A minibinder against region 4 of sigma-70

The starting design was an 83-residue minibinder with four helices, and it sat with its first helix laid across the helices of the target, region 4 of sigma-70 from Actinomycetes. The structures and binding changes alike came from a model's predictions for each variant, not from measurement.

Target sequence: MTTVAELLDHGLSDWSHVLAHRADEAVIDAVRARFMGAGVPVELVADTLRDGGAALHQAVASERSDWATPFGGLLAVALLTAEVAAYCSHLVARASAVRSVAVDSLLEDFSAVAVASELGVSRQKVYEIGRGGAKLRDALRQANR

Starting binder sequence: SSSAQDAVEAIIFILGLMTYLEDNSVDETIEAMEFQTEDSSPSRLQIYISGLQDELENEGEELSPEQIELFKEAIERLQEMLQ

Predicted starting complex, target first:
């Protein structure tokens, strides 16, 4: 049997999980407070991040007079869309980091021309991405010591 | 060491900006950055600022003119957030 205290702690853990793309607990706390103040449940935030804002975009594109109502109103939509934007920026940074390390590693075995051809980018871009990857790998080694 | 972890975080942040710039304008990239860094702590903002400054000082010859513009604008905007 889960205690009331454990259920309440679980609810806060849900917000920390959904907002994990935010770097600081203070930021998570502030964002959670704004959503709770707007009446937006954590599940709606999670669903909105999962579909990348697609449902919101479809709703506004419908041109229905009350298109924002299913999301909790215009303020809720503003908060939800801002969070989608923050999440997307986080995903770009994460994907960039991984791509950079992968390209740095590929250059150990393949020419930049070959890598560029496979990725559909210029040779110059391959070298740029790879330098970023090498720098990140070095920084990670230092952080892990 | 928090200094070594700060470097990792700055590099990832900068790689994200450079990747975003691949398909977007400097202005659009700054807007994306501002969404990500809104409400960030002063210490977090300073990590990003220091990383960008280090890139301009140490890797400026490897940066395109557009990347240089982006980094200078990002520094200015992040410094404004500290005020």
């Amino acid at each position: 049997m889960t205690t009331v205290a454990e259920l309440l702690d679980h609810g806060l853990s849900d917000w920390s999980h959904v907002l994990a793309h935010r770097a600081d607990e203070a930021v998570i706390d502030a964002v959670r407070a704004r959503f709770m103040g707007a009446g937006v449940p954590v599940e709606l935030v999670a669903d909105t991040l999962r579909d990348g804002g697609a449902a919101l975009h479809q709703a506004v594109a419908s041109e229905r007079s009350d298109w924002a109502t299913p999301f909790g109103g215009l303020l809720a939509v503003a908060l939800l869309t801002a969070e989608v934007a923050a999440y997307c920026s986080h995903l770009v940074a994460r994907a960039s980091a991984v791509r950079s390390v992968a390209v740095d590693s590929l250059l150990e075995d393949f020419s930049a021309v070959a890598v560029a051809s496979e990725l559909g980018v210029s040779r110059q871009k391959v070298y740029e991405i790879g330098r970023g990857g090498a720098k990140l790998r070095d920084a990670l080694r230092q952080a892990n010591r | 060491s928090s200094s070594a972890q700060d470097a990792v975080e700055a590099i990832i942040f900068i790689l994200g900006l450079m990747t975003y710039l691949e398909d977007n304008s400097v202005d659009e990239t700054i807007e994306a950055m501002e969404f990500q860094t809104e409400d960030s702590s002063p210490s977090r903002l300073q990590i990003y600022i220091s990383g960008l400054q280090d890139e301009l000082e140490n890797e400026g010859e490897e940066l395109s003119p557009e990347q240089i513009e982006l980094f200078k604008e990002a520094i200015e905007r992040l410094q404004e957030m500290l005020q």

Along helix 1, the binder's A4, V8, I11 and I12 met a largely nonpolar target surface that included A93, L136, L140 and A143, while its T19 and E22 made polar contacts. Helix 2 lay against target A85 and S89, and the following loop and helices reached charged target residues. Each mutant was made from the best design so far, called the parent, and its changes were kept only if it improved on that parent.

1. Predicted affinity for E22K/R44L showed a large decline from the parent. Binder E22 had formed salt bridges with target R99 and K125, and binder R44 with target D24. The mutant could not be placed reliably. Putting lysine beside two positive side chains while removing D24's partner probably spoiled the charge pairing.

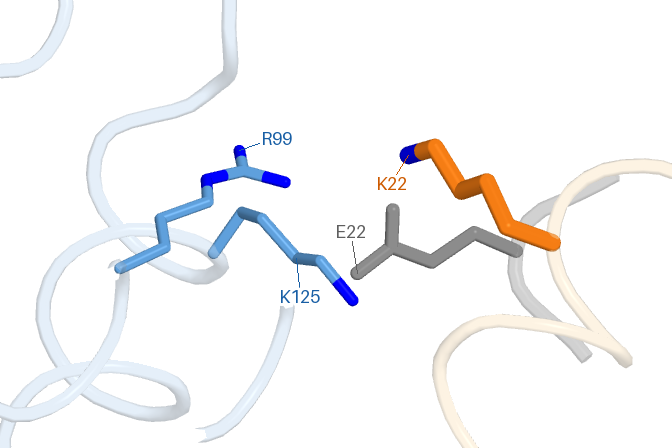
The binder's E22K change, with the old side chain in gray, the new one in orange, and target R99 and K125 in blue. In every panel, a dashed line is a polar contact in that particular model; the discussion ignores those that don't recur across predictions.

2. Per the model, binding after I12V/L15P moved sharply downward. Binder I12 had rested against target A93, A97 and L136, while L15 touched target G132 and made a backbone hydrogen bond to S96. No dependable pose emerged. Proline lacks the amide hydrogen a helix uses and may have distorted helix 1, and valine offered less nonpolar surface.

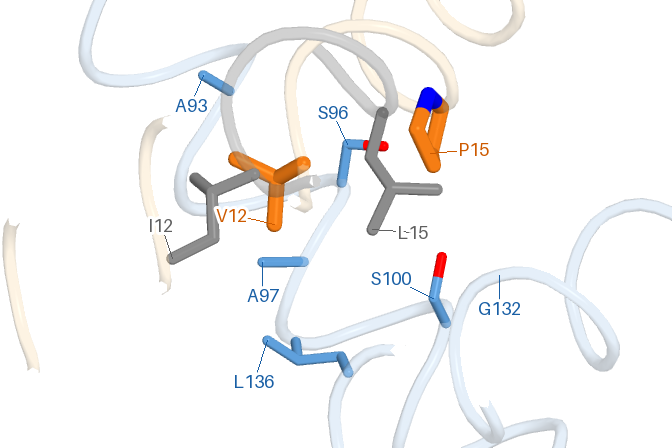
Binder changes I12V/L15P among target A93, S96, A97, G132 and L136.

3. Adding A32G/Q36Y was expected to make binding tighter, and both changes were kept. Binder Q36 had touched only target S89, whereas Y36 covered S89, H90 and A93 and made a backbone hydrogen bond to H90. Binder G32 preserved the backbone bond to target S89, and E38 gained salt bridges to target R22 and R34. The ring's broader coverage plausibly helped, though neither change was tested alone.

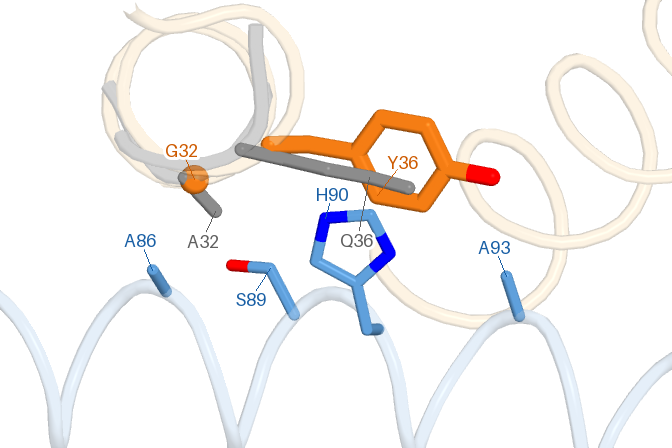
Binder changes A32G/Q36Y beside target A86, S89, H90 and A93.

4. Computed affinity for E22F/E59Q fell far below the parent's. Binder E22 had paired with target R99 and K125, and E59 with target K135. The model found no convincing arrangement for the mutant. Neither replacement carries a charge, so the likely cost was leaving those basic residues with fewer acidic partners.

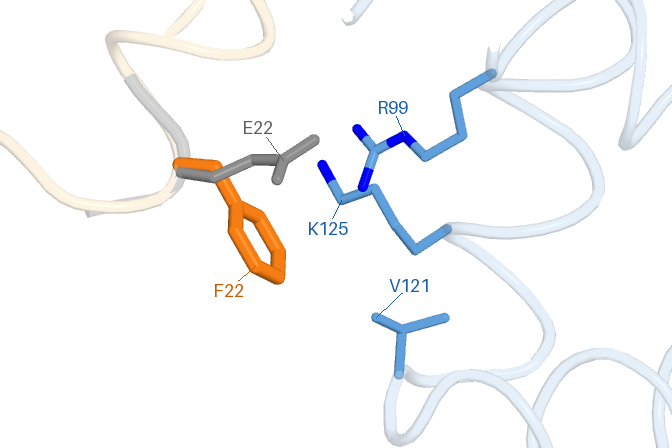
Binder change E22F with target R99, V121 and K125.

5. In the model, binding after V8Y/R44N dropped steeply. Binder V8 had nestled against target A139 and L140, and R44 had paired with target D24. The new contacts were uncertain, but tyrosine may have been too large for the valine's place, and asparagine could not have kept the salt bridge.

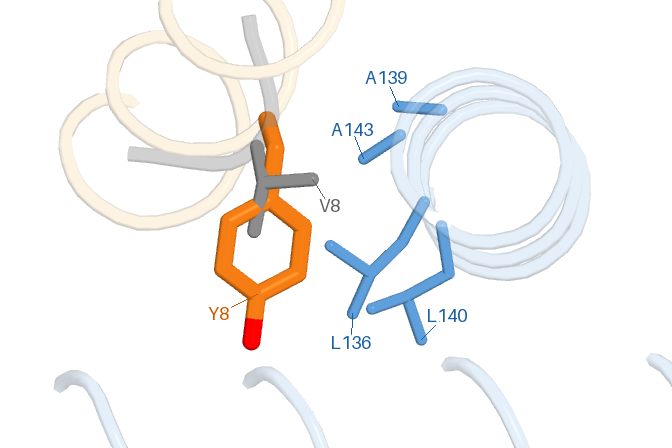
Binder change V8Y near target L136, A139, L140 and A143.

6. Adding E22V/Y36L was predicted to make binding much weaker. It removed both the acid that paired with target R99 and K125 and the ring that spanned target S89, H90 and A93. Either loss could have mattered, and there was no trustworthy pose to show what the replacements did.

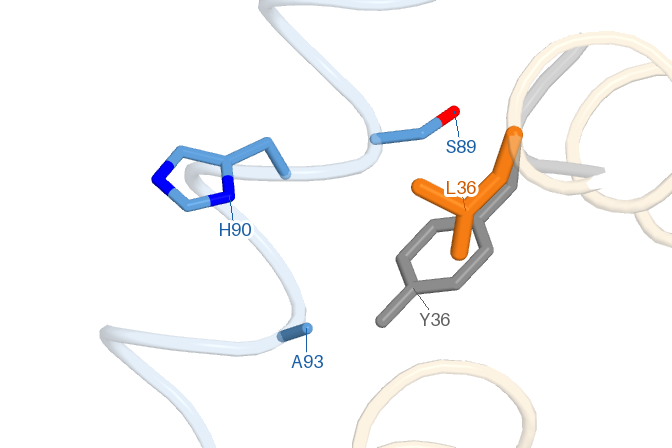
Binder change Y36L opposite target S89, H90 and A93.

7. Predicted affinity for G16S/G32Q showed no real departure from the parent, which stayed in place. Binder S16 settled against target V92 and A93, which glycine had only grazed. Binder Q32 lay against target S89 but lost the backbone hydrogen bond there, and L15 lost its own to target S96. Added packing and lost bonds may have roughly cancelled.

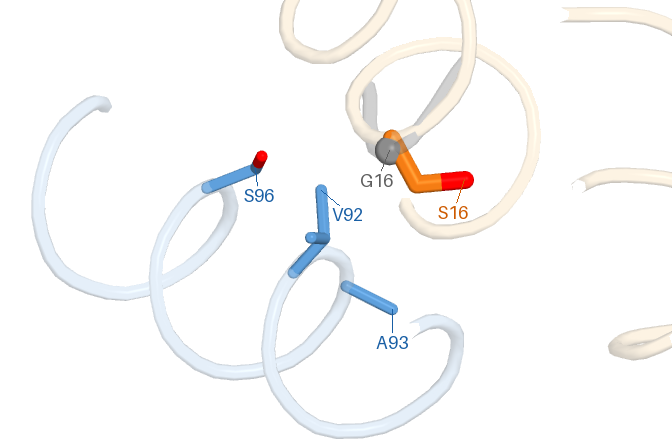
Binder change G16S with target V92, A93 and S96.

8. Per the model, binding after E62Y moved upward, and this mutant became the parent. Binder E62 had formed a salt bridge with target R131, and tyrosine packed against that arginine instead. As the only change, it earned the credit. An aromatic ring can lie along arginine's aliphatic stem or flat charged group, which may have been worth more here than an ion pair competing with water.

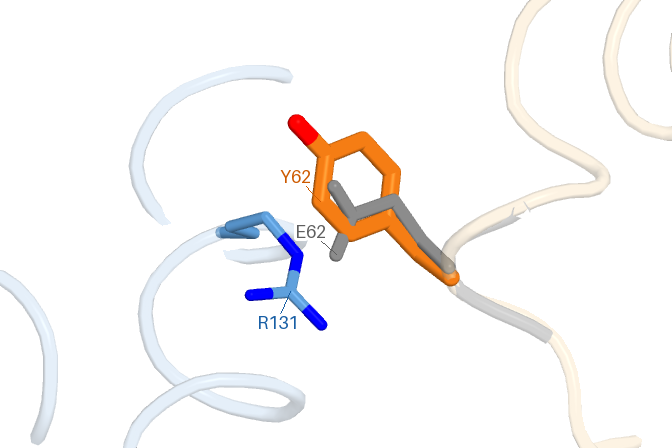
Binder change E62Y next to target R131.

9. Adding G16L/F35A was expected to tighten binding, and the pair was carried forward. Binder L16 reached target V92 and A93, where glycine had offered almost nothing. Binder A35 kept target A85 but gave up phenylalanine's contacts with R22, A82 and A86, and the backbone bond to target S89 passed from binder G32 to Y36. Filling the nonpolar gap at position 16 may have outweighed those losses, or the smaller residue at 35 may itself have helped.

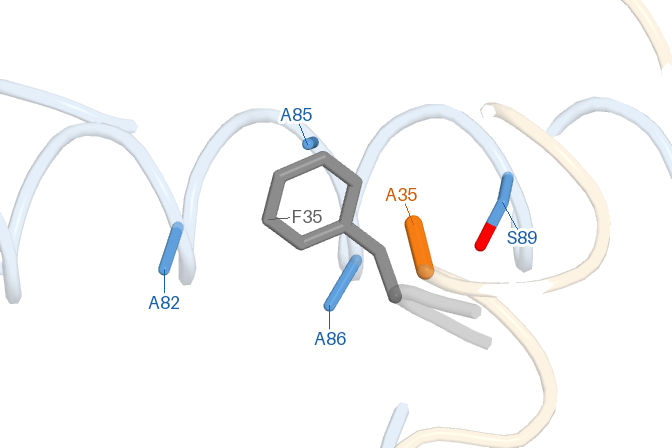
Binder change F35A alongside target A82, A85, A86 and S89.

10. Modelled affinity for I11W/L16V declined greatly from the parent. Binder W11 kept isoleucine's contacts with target K135 and L136 and added a hydrogen bond to the backbone of G132. However, binder V16 no longer reached target V92, I12 lost target L136, and T19 lost its hydrogen bond to target R99. The bulky indole, the shorter valine or both probably unsettled helix 1.

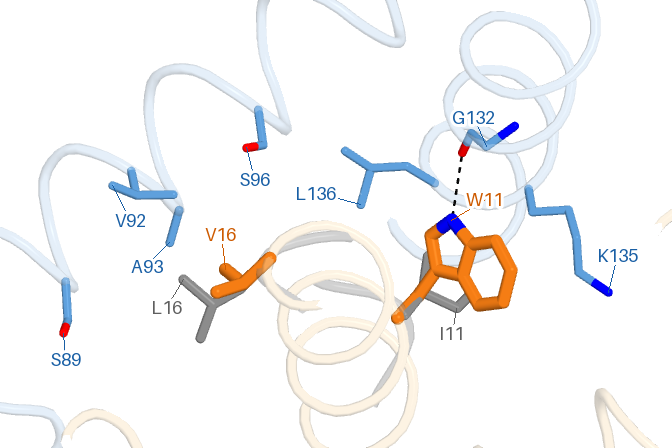
Binder changes I11W/L16V among target V92, A93, G132, K135 and L136.

11. According to the model, binding after Y20H/A35L moved downward. Binder Y20 had lain against target S89 and V92, but histidine only brushed V92. Binder L35 kept target A85 and added S89, while Y36 lost its backbone bond to S89 and D39 its salt bridge to target R34. Thinner packing at position 20 or a nudge to helix 2 could explain the decline.

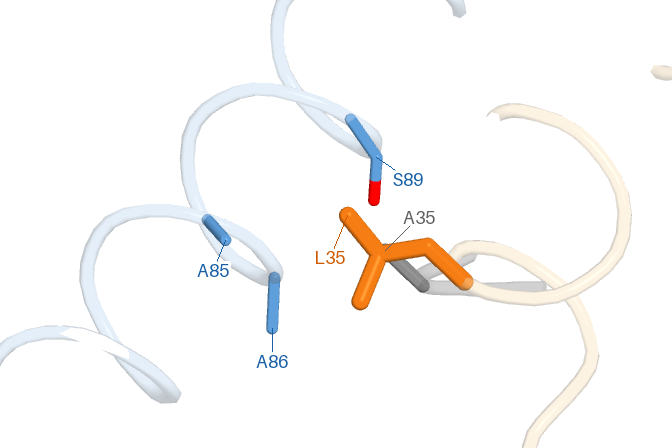
Binder change A35L near target A85, A86 and S89.

12. Adding Y20L/E38A was predicted to strengthen binding, and both changes were retained. Binder L20 held on to target V92 but let go of S89, and A38 replaced a salt bridge to target R22 with a backbone hydrogen bond. Binder G32 and Y36 regained backbone bonds to target S89 and H90 respectively, though Y36 lost its bond to S89, and R44 touched target A23 again. The smaller side chains may have let this region settle more comfortably.

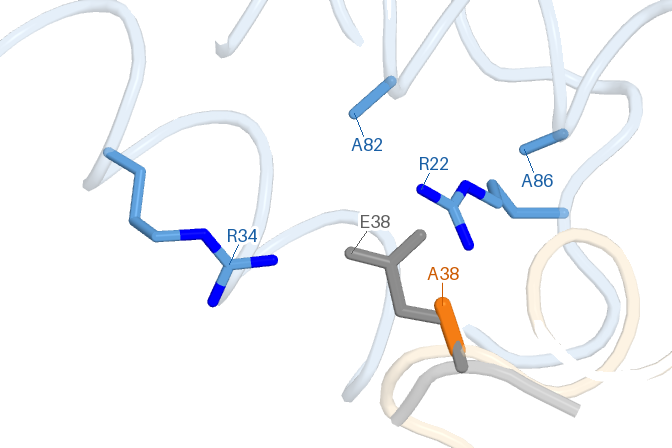
Binder change E38A with target R22, R34, A82 and A86.

13. Predicted affinity for A4S/Q67R showed a decline from the parent. Binder S4 touched target Q142 and A143 as alanine had, and R67 turned a hydrogen bond with target E128 into a salt bridge. Binder E59 also gained a bridge to target K135, but Y62 came away from target R131 and R44 from target A23. The extra ion pairs apparently did not repay the lost packing.

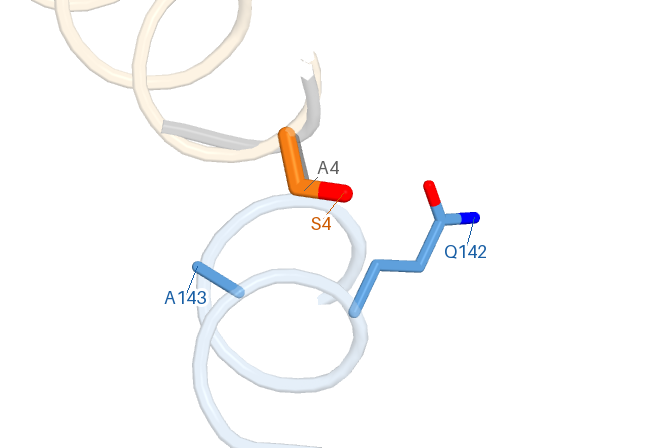
Binder change A4S beside target Q142 and A143.

14. Per the model, binding after S1M/G32Y moved far downward. Binder residue 1 had little target contact in either form, and Y32 kept the backbone bond to target S89. The losses lay elsewhere, including binder I12's contact with target A93 and T19's hydrogen bond to target S96. A ring in place of glycine may have shifted the binder, though the local contacts did not explain so large a fall.

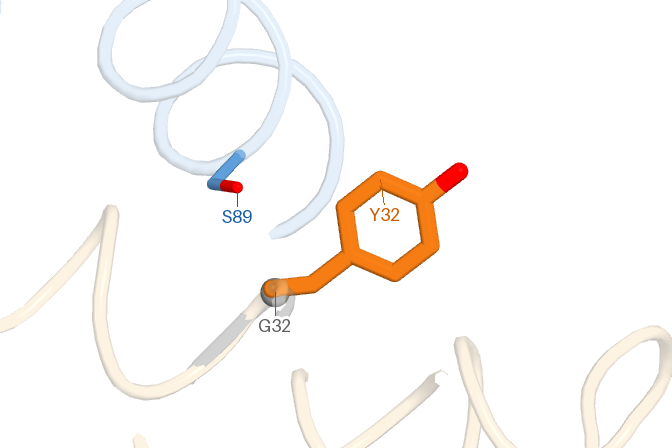
Binder change G32Y next to target S89.

15. Adding L16G/R44T was expected to make binding weaker. Glycine gave up leucine's packing against target V92 and A93 and merely skimmed that surface. Binder R44 had touched target A23 and paired with D24, whereas threonine made no lasting contact. Both replacements seemed too short to do their predecessors' work.

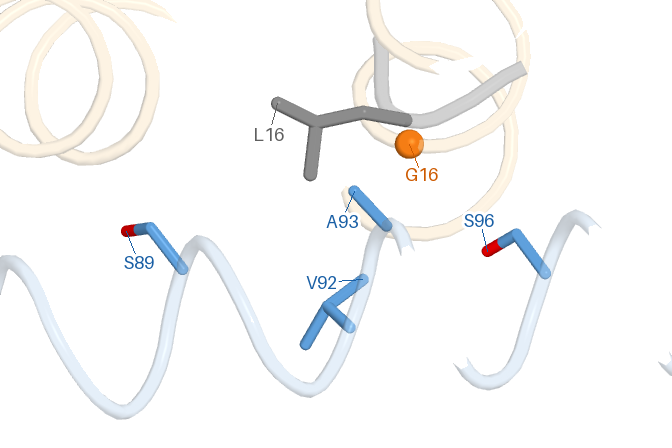
Binder change L16G opposite target S89, V92, A93 and S96.

16. Computed affinity for I12R/Y36V was far below the parent's. Binder I12 had fitted against target A93 and L136, but arginine scarcely reached the surface. Binder V36 retained target S89 while losing H90 and A93, and T19 lost both its hydrogen bonds to the target. A charge at a nonpolar site and the missing ring were both plausible causes.

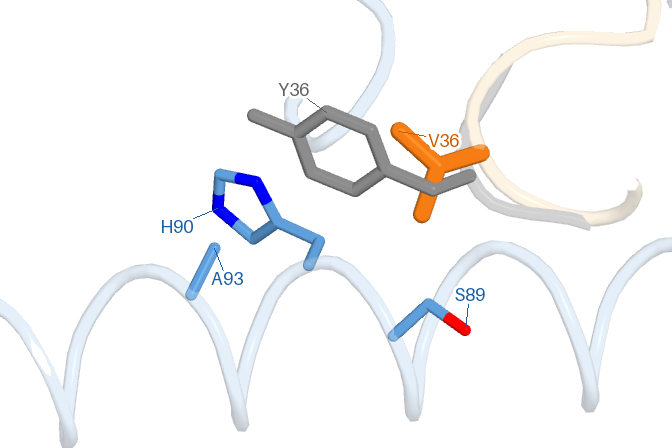
Binder change Y36V with target S89, H90 and A93.

17. In the model, binding after E55Q/E59V fell sharply. Binder E55 had formed a salt bridge with target K135, while E59, in this parent, only hovered near R131 and K135. The mutant's placement was unresolved. Glutamine is close to glutamate in size, which suggested that negative charge mattered here, although valine's poor fit to helices may also have contributed.

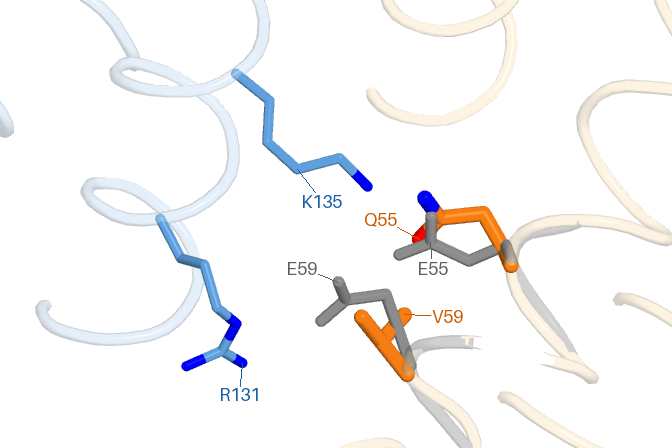
Binder changes E55Q/E59V, laid onto the parent's pose, near target R131 and K135.

18. Adding Y36R/E55P was predicted to weaken binding greatly. The parent had used Y36 to cover target S89, H90 and A93, and E55 to pair with target K135. No reliable complex was obtained. Arginine replaced an aromatic surface with a flexible charged one, while proline removed an acid and may have disrupted helix 3.

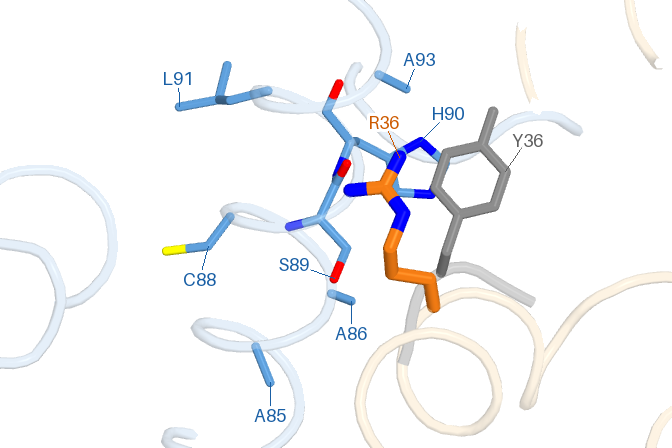
Binder change Y36R, laid onto the parent's pose, with target A86, S89, H90 and A93.

19. Predicted affinity for G32S/A35V showed a large decline. Binder S32 lost glycine's backbone bond to target S89 and found no consistent contact. Binder V35 touched target A86 as well as A85, but Y36 and A38 lost their backbone bonds to target H90 and R22. Valine's branching close to the backbone may have disturbed helix 2. Size alone seemed insufficient, since earlier designs had tolerated glutamine at 32 and phenylalanine at 35.

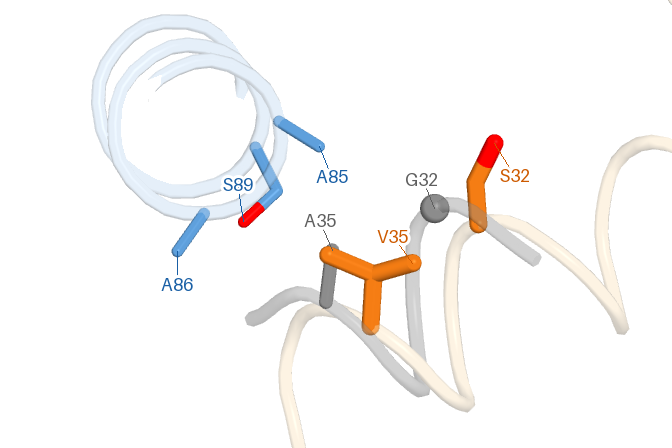
Binder changes G32S/A35V beside target A85, A86 and S89.

The best design overall was mutant 12, which carried G16L/Y20L/A32G/F35A/Q36Y/E38A/E62Y. It was predicted to bind far better than the starting design, and its interface was modelled with confidence.

Final binder sequence: SSSAQDAVEAIIFILLLMTLLEDNSVDETIEGMEAYTADSSPSRLQIYISGLQDELENEGEYLSPEQIELFKEAIERLQEMLQ

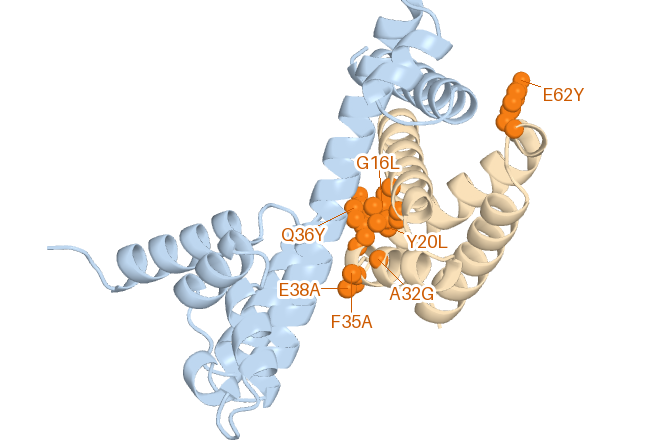
The whole final complex, with the target in pale blue, the binder in pale orange, and side chains that differ from the start as orange spheres.

The predictions favored a binder with an aliphatic face on helix 1: V8, I11 and I12 against the target surface around L136, L15 beside target S100 and G132, and leucines at 16 and 20 over target V92. They also favored tyrosine at binder position 36, spanning target S89, H90 and A93, with small residues at 32, 35 and 38, and a second tyrosine at 62 against target R131. Only that last change was tested alone, so the other preferences were inferred from pairs.

Around this packing, the favored designs kept binder T19 hydrogen bonded to target S96 and R99, and matched the target's charges: binder E22 to R99 and K125, binder D39 to R22 and R34, binder R44 to D24, and binder E55 to K135. The predictions argued against removing the charges at 22, 44 or 55, putting proline in the helices, placing large aromatics at 8, 11 or 32, or introducing a charge at 12. They did not reward every salt bridge or added contact, and generally favored changes that left the existing packing along helix 1 largely intact.